The target is an acyltransferase from an unclassified Moorena, with this sequence: MRCTRCHIQTHPGSSITIGNGTRIHTRSEVKGDVAIGNSVCCAANVFISSGRHMYDYVPELTINEQDQKYLEDHGKNYSNPIVISDNCWLGINVVVTEGITIGSGCVIGANTVATKNIPPYSVAGGVPAKVLKKRLP

The starting binder is a nanobody: EVQLVESGGGLVQTGDSLRLSCAASGSIDDINYMAWFRQAPGKQRELVARVLVNGNTRYADFAKVRFTISRDTAKQTVYLQMSSLRPEDTAVYYCAVGINRRIYWGQGTQVTVSS

Folding the sequences together gives this model.
């Protein structure tokens, strides 16, 4: 794994694993409970976070108050694990949100926001991401 | 929809073993992970173990030595093998399944460990 000027942050009760041959370029962030496979190319400024703020937990409270109440009630901040499988290329400025899996061999176009699982060997793009076509093996 | 059927709980003695099972069915093509949580009376629900779709596992500190999570992908069933049970393991054990940013919960199965 190669990470230059990037931020990798885990919290108590979370883990980050990154496989062999994976490269994570400048300004990228990997936060929370995240598994990244082998031979993944993350371009610059990729954001991968298994957490989020609580906006729907106690809607009458402020966001920070909801986060605090969630922490008090559950003993930890919200996290929903992310898996990025082997042999993926994540373009510049890609965002991967909590609780999804990107299947093996995917190509994720620049500036994409992935909010749902992406099947293996897909080319995906957009906000929110959609599968544009399949790669052939 | 998603259905989770838990089984394997019961009353056992200190030092005994139990195996919990949770079968998932319904709209389950996109499972991201399967997990076991537990909640003792008056305490917060806490992770016991989870297994990601790629097979990666994670255990709470109290579970690392004594418990094993495993998944049968053909049956879409997750297991928790619990060994060397102690009274402090007494709790309701819940199955959890993550699918496309959603977390689905089973109804829970009681495990009671007597002295």
């Amino acid at each position: 794994m190669r990470c230059t000027r990037c931020h990798i942050q885990t919290h108590p009760g979370s883990s980050i694993t990154i496989g062999n041959g994976t490269r994570i370029h400048t300004r990228s962030e990997v936060k929370g409970d995240v598994a990244i496979g082998n031979s993944v190319c993350c371009a610059a400024n990729v954001f991968i976070s298994s957490g989020r703020h609580m906006y729907d937990y106690v809607p009458e409270l402020t966001i920070n108050e909801q986060d605090q109440k969630y922490l008090e009630d559950h003993g930890k901040n919200y996290s929903n694990p992310i898996v990025i499988s082997d042999n993926c290329w994540l373009g510049i400025n890609v965002v991967v949100t909590e609780g999804i899996t990107i299947g093996s061999g995917c190509v994720i176009g620049a500036n994409t926001v992935a909010t749902k699982n992406i099947p293996p060997y897909s080319v995906a793009g957009g906000v929110p991401a959609k599968v544009l076509k399949k790669r052939l093996p | 929809e998603v259905q989770l059927v838990e089984s394997g709980g019961g009353l056992v003695q200190t030092g005994d073993s139990l195996r919990l099972s949770c079968a998932a069915s319904g709209s389950i093509d996109d499972i991201n992970y399967m997990a076991w949580f537990r909640q003792a009376p008056g305490k917060q629900r806490e992770l016991v173990a989870r297994v990601l779709v790629n097979g990666n596992t994670r255990y709470a500190d109290f579970a690392k030595v004594r418990f094993t999570i495993s998944r049968d992908t053909a049956k879409q069933t997750v297991y928790l093998q619990m060994s060397s049970l102690r009274p402090e393991d007494t709790a309701v054990y819940y199955c959890a399944v993550g699918i496309n940013r959603r977390i689905y919960w089973g109804q829970g199965t009681q495990v009671t460990v007597s002295s």

Residues are numbered sequentially along each chain, not by an antibody scheme. All structures and binding effects described here are predicted by computation, and none has been measured.

The site consists mostly of loops and strands. The binder's CDR1 and CDR3 loops meet the target around Glu98 to Thr101 and Thr115 to Asn117. CDR2 covers the target's nonpolar Pro81 and Val83 and reaches its Asp33, Gly13 and Ser14, while the binder's framework residue Gln44 touches a helix at Glu72 to His74. Each trial mutates the parent sequence, meaning the best binder so far, and is compared with it.

Trial 1 changes Tyr33 to Arg and Asn100 to Thr. Tyr33 hydrogen-bonds to the target's Asn80 and rests on Pro81, while Asn100 lies against the target's Lys116 and Asn117 and bonds to the latter's backbone. The variant comes out far behind in the prediction. No reliable binding pose emerges, so there are no new contacts to show which mutation is responsible.

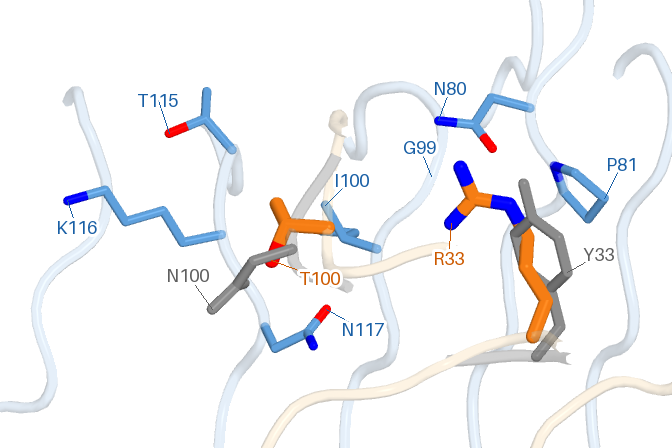
Tyr33 to Arg and Asn100 to Thr near the target's Asn80, Pro81 and Asn117, with old side chains gray, new ones orange and target residues blue. Here and below, any dashes link polar atoms that lie close in one sampled model; the discussion ignores those that don't recur across predictions.

Trial 2 changes Arg101 to Phe. The arginine forms a salt bridge with the target's Glu98, touches Ile100 and Thr115, and uses its backbone to bond to Asn80 and Gly99. The prediction puts this mutation behind. Phenylalanine keeps the backbone bonds and leans on the target's Gly99 and Lys116, but it cannot pair with Glu98, which is the likely cost.

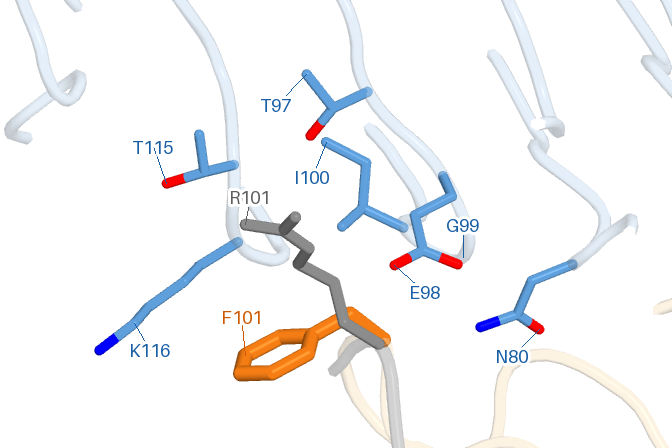
Arg101 to Phe beside the target's Glu98, Gly99 and Lys116.

Trial 3 combines Tyr33 to Leu with Arg58 to Glu. Tyr33 sits by the target's Asn80 and Pro81, and Arg58 bonds to the target backbone at Gly13 and Ser14. This pair falls far behind in the prediction, with no dependable pose. A glutamate at position 58 might be repelled by the target's nearby Asp33, though its effect cannot be separated from the leucine's.

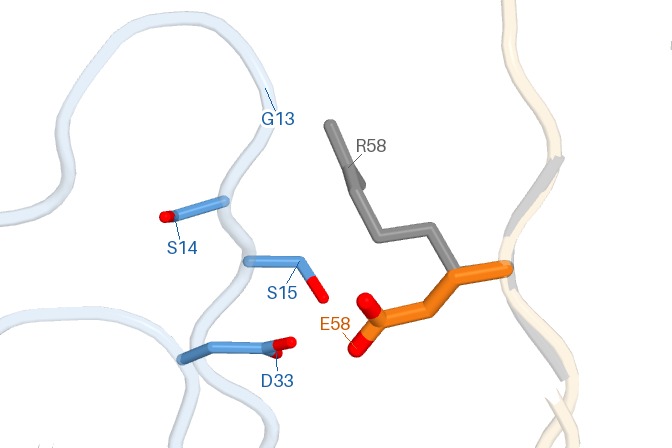
Arg58 to Glu, overlaid on the parent's pose, near the target's Gly13, Ser14 and Asp33.

Trial 4 changes Asp30 to Met. The aspartate touches the target's Asn117 and bonds to it through its own backbone. Methionine comes out ahead in the prediction and joins the parent sequence. It preserves those contacts and also reaches the target's Thr101. A backbone bond can survive a side-chain swap, and the longer, uncharged side chain probably covers more surface while being easier to remove from water.

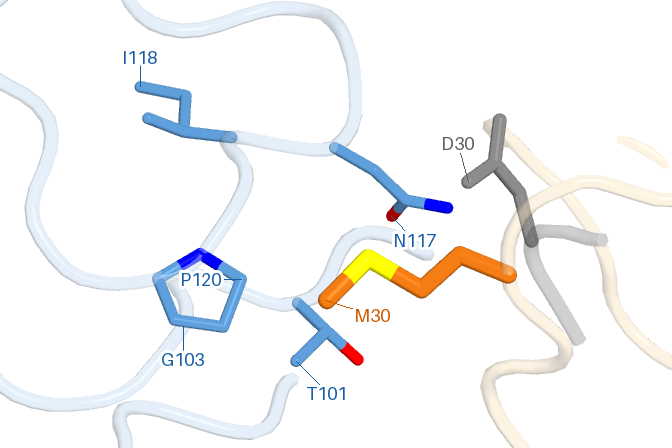
Asp30 to Met among the target's Thr101, Asn117 and Ile118.

Trial 5 makes two mutations, Val53 to Phe and Arg101 to Lys. Val53 lies on the target's Val83 and Thr101, and Arg101 pairs with the target's Glu98. Together they come out ahead in the prediction, and both are carried forward. Phe53 offers a larger surface to the same partners. Lys101 keeps the salt bridge and backbone bonds, adding hydrogen bonds to the target's Thr97 and the backbone of Glu98. Elsewhere, the binder's Met30 reaches target Ile118 and its Arg58 pairs with target Asp33, while its Tyr33 and Ile103 let go of target Asn80. Fuller packing and the new hydrogen bonds are both plausible causes, so neither mutation gets sole credit.

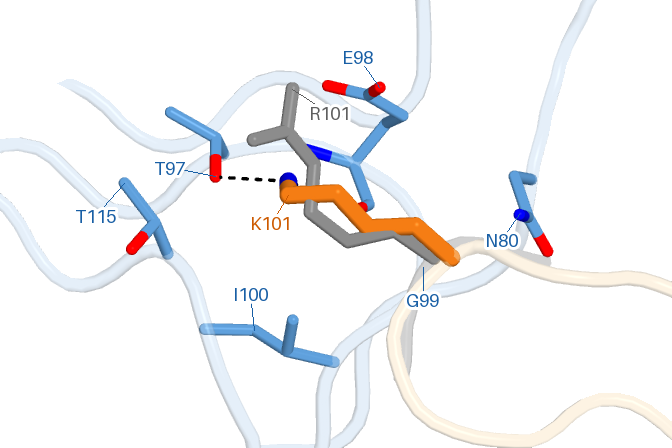
Arg101 to Lys beside the target's Thr97, Glu98 and Gly99.

Trial 6 changes Arg58 to Lys. The arginine now bonds to the target's Gly13 backbone and pairs with Asp33, but also sits near the target's positively charged Lys76. The two designs come out about level in the prediction, so the parent sequence stays. Lysine keeps only the bond to Gly13. Perhaps the lost attraction and lost repulsion cancel, or neither matters much.

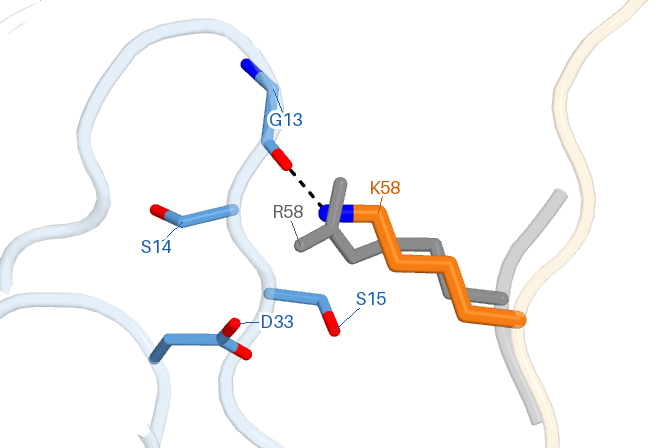
Arg58 to Lys near the target's Gly13 and Asp33.

Trial 7 changes Asn32 to Glu. This asparagine rests on the target's Ile100 and hydrogen-bonds to Thr101, Asn117 and the backbone of Gly99. In the prediction the mutant lands far behind and finds no convincing pose. Asparagine's amide can both donate and accept hydrogen bonds. Glutamate is longer and charged, and its side chain only accepts, so it probably cannot fit the same network.

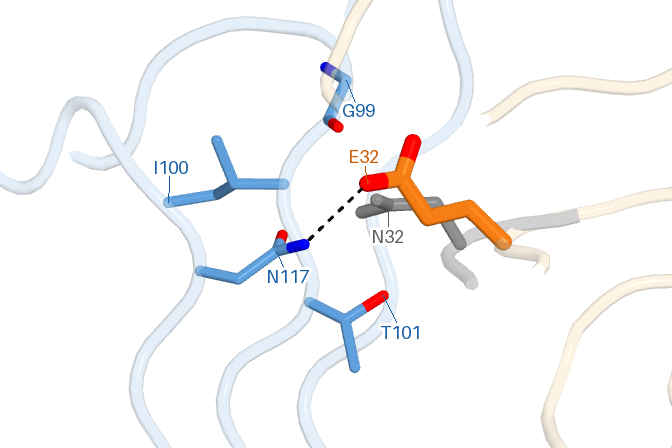
Asn32 to Glu among the target's Gly99, Ile100, Thr101 and Asn117.

Trial 8 changes Asn54, which touches the target's Val83, to Phe. It comes out behind in the prediction. The ring reaches the target's Ser85 as well as Val83, but the binder's Leu52 loses contact with target Pro81 and its Arg58 loses the salt bridge. A rigid, bulky ring here may push its neighbours out of place.

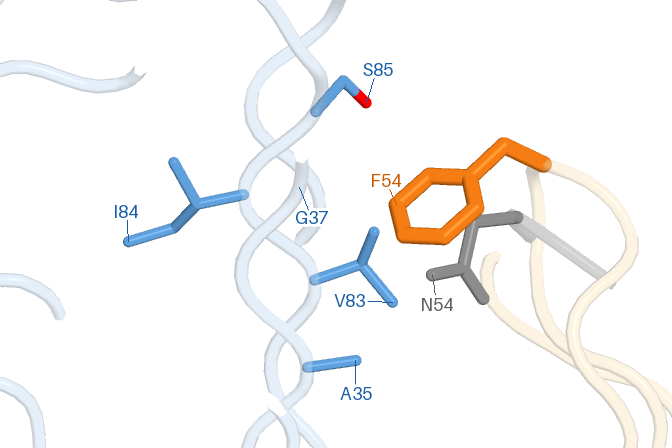
Asn54 to Phe near the target's Val83 and Ser85.

Trial 9 pairs Phe53 to Ile with Asn54 to Arg. Both old residues touch the target's Val83, and Phe53 also covers its Thr101. The prediction places the pair behind. Arg54 gains a salt bridge to the target's Asp86, while Ile53 no longer reaches Thr101. A surface salt bridge competes with water and may not repay the lost packing.

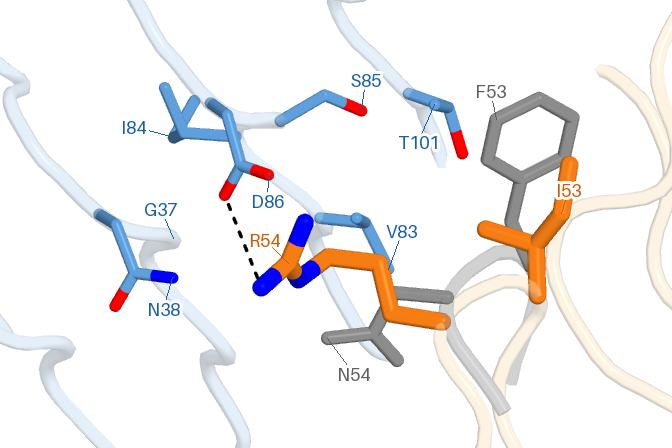
Phe53 to Ile and Asn54 to Arg near the target's Val83, Asp86 and Thr101.

Trial 10 changes Tyr33 to Leu, Arg50 to His, Leu52 to Ile and Phe53 to Tyr. Arg50 forms a salt bridge with the target's Asp33, and the others between them cover the target's Pro81, Val83 and Thr101. This set comes out behind in the prediction. Leu33, Ile52 and Tyr53 keep their partners, but His50 gives up the salt bridge and only grazes Pro81. The binder's Lys101 also loses its backbone bonds to target Asn80 and Gly99. Those polar losses could explain the result, although no mutation is isolated.

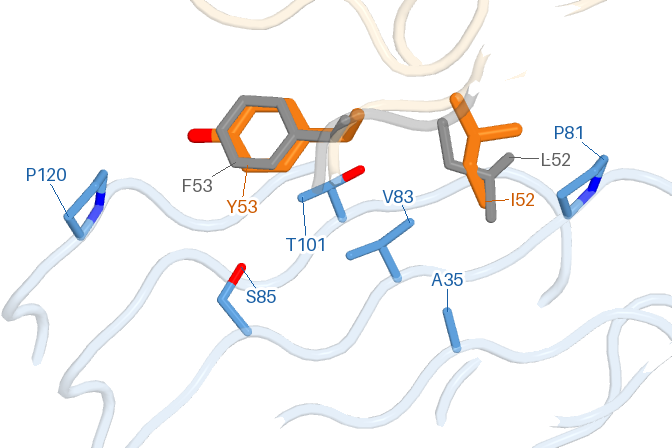
Leu52 to Ile and Phe53 to Tyr by the target's Pro81, Val83 and Thr101.

Trial 11 changes Tyr33 to Arg on its own. In the current parent sequence, the tyrosine simply rests on the target's Pro81. Arginine ends up behind in the prediction. It still touches Pro81 and adds a hydrogen bond to the target's Asn80, yet the binder's Lys101 loses its backbone bonds and its Gln44 loses a bond to target Asp73. The same losses accompany Leu33 in trial 10, suggesting that an aromatic ring here helps seat the binder.

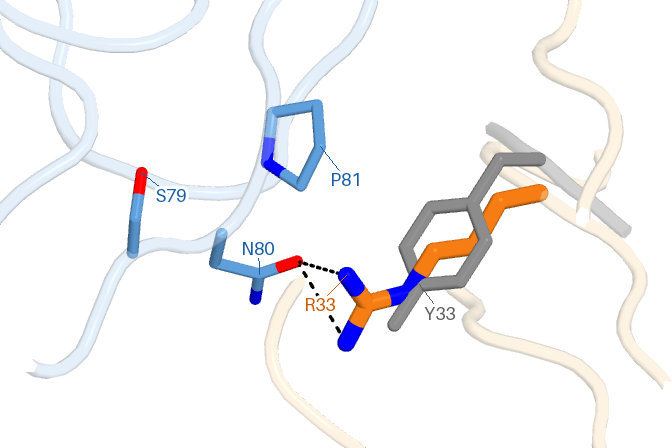
Tyr33 to Arg beside the target's Ser79, Asn80 and Pro81.

Trial 12 changes Met30 to Ser, Asn56 to Phe, Arg58 to Tyr and Asn100 to Ser. On the target, Met30 covers Thr101, Asn117 and Ile118, Asn56 bonds to Thr17, Arg58 engages Gly13 and Asp33, and Asn100 holds Lys116 and Asn117. The prediction leaves this variant far behind. Ser30 only bonds to Asn117, Phe56 and Tyr58 trade polar bonds for contact with the target's Thr17 and Ser15, and Ser100 leaves its partners for a backbone bond to target Asn80. The binder's Asn32 also loses target Ile100 and Asn117, so a loosened hold around Asn117 is a likely contributor.

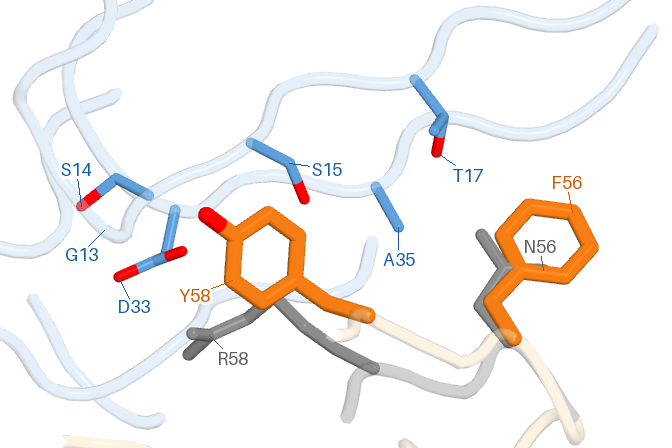
Asn56 to Phe and Arg58 to Tyr near the target's Ser15, Thr17 and Asp33.

Trial 13 combines Asn100 to Leu with Lys101 to Val. Asn100 bonds to the target's Asn117, and Lys101 to its Asn80, Thr97, Glu98 and Gly99. The pair comes out far behind in the prediction and cannot be placed reliably on the target. Neither new side chain can form a hydrogen bond or salt bridge, which probably makes the pair a poor match for this polar patch.

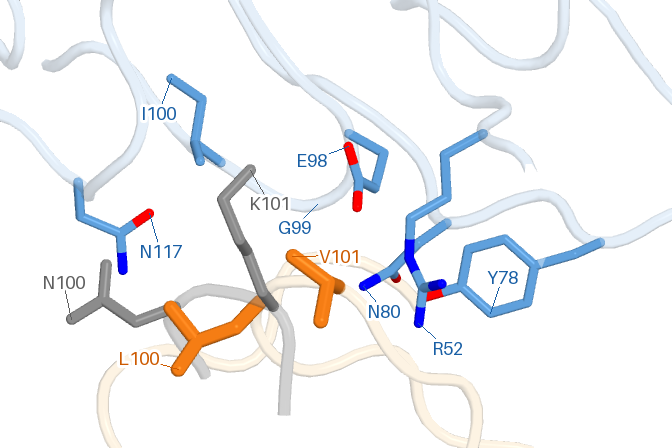
Asn100 to Leu and Lys101 to Val near the target's Asn80, Glu98 and Asn117.

Trial 14 changes Met30 to Asp, Phe53 to Thr, Asn54 to Leu and Asn56 to Phe. On the target, Met30 touches Thr101, Asn117 and Ile118, Phe53 spans Val83 and Thr101, Asn54 meets Val83, and Asn56 bonds to Thr17. The result is far behind in the prediction. Leu54 and Phe56 extend to the target's Ser85 and Ala35 respectively, but Asp30 retains only Asn117 and Thr53 scarcely reaches Thr101. Stripping nonpolar cover from around the target's Thr101 plausibly outweighs the additions.

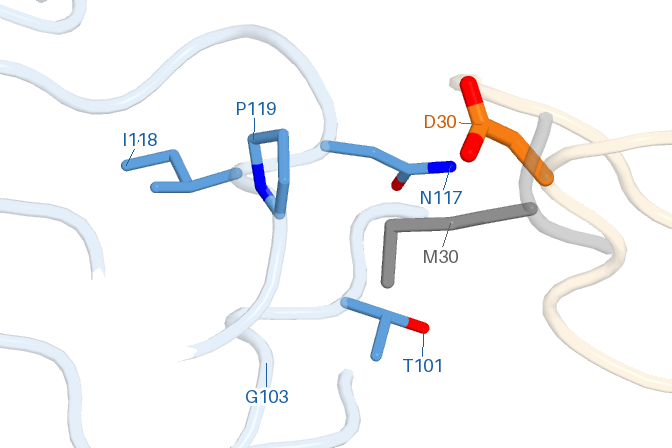
Met30 to Asp among the target's Thr101, Asn117 and Ile118.

Trial 15 changes Tyr33 to Phe, Phe53 to Tyr, Asn54 to Met and Arg58 to Met. On the target, Tyr33 touches Pro81, Phe53 covers Val83 and Thr101, Asn54 meets Val83, and Arg58 engages Gly13 and Asp33. This combination comes out ahead in the prediction, and all four mutations are kept. Both rings retain their partners. Met54 stretches across the target's Ala35, Gly37, Val83 and Ser85, perhaps because a flexible chain settles where a ring fits less easily. Met58 lies on the target's Gly13 and Ser14, shedding both the salt bridge and the like charge near target Lys76, and the binder's Met30 now reaches target Pro119. Broader packing is the likely benefit, though each mutation's share is unknown.

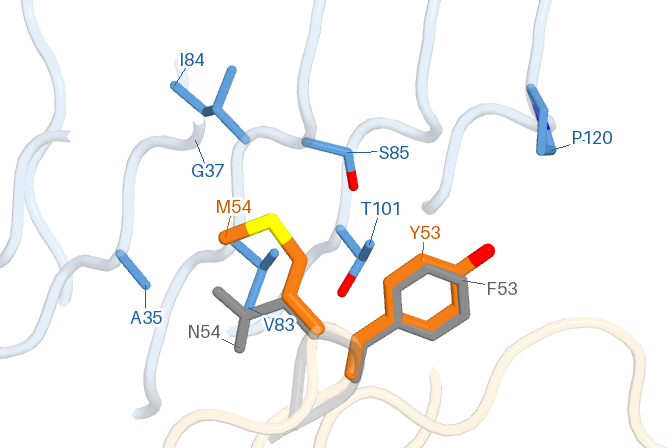
Phe53 to Tyr and Asn54 to Met by the target's Ala35, Gly37, Val83, Ser85 and Thr101.

The best design overall is that of trial 15, which carries Met30, Phe33, Tyr53, Met54, Met58 and Lys101. It comes out far ahead of the starting binder in the prediction, with a confidently modelled interface. Its sequence is: EVQLVESGGGLVQTGDSLRLSCAASGSIDMINFMAWFRQAPGKQRELVARVLYMGNTMYADFAKVRFTISRDTAKQTVYLQMSSLRPEDTAVYYCAVGINKRIYWGQGTQVTVSS

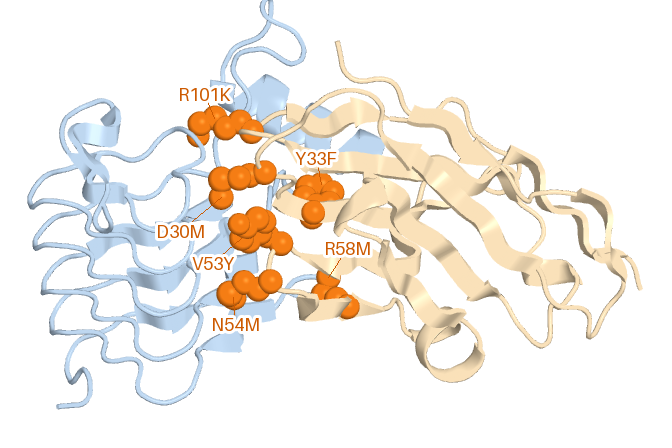
The whole final complex, with the target pale blue, the binder pale orange and side chains that differ from the start as orange spheres.

For this target, the predictions favor a precise polar core with nonpolar packing around it. In the core, the binder's Asn32 links the target's Gly99, Thr101 and Asn117, and a positive residue at binder position 101 pairs with target Glu98 while its backbone bonds to Asn80 and Gly99. The binder's Asn100, facing target Asn117, and Arg50, facing target Asp33, also look worth keeping, although they are only ever changed alongside other residues.

Around that core, the predictions favor methionine at binder position 30 and aromatic rings at 33 and 53, covering the target's Pro81, Val83 and Thr101 together with the binder's Leu52. Flexible, uncharged methionines suit positions 54 and 58, at least in combination, and 58 need not be positive. The changes to avoid are glutamate at 32, arginine at 33, phenylalanine at 54 and nonpolar residues at 101, and, on less direct evidence, smaller side chains at 53 or an acid at 58. An added contact is not expected to improve binding if it unsettles the polar core.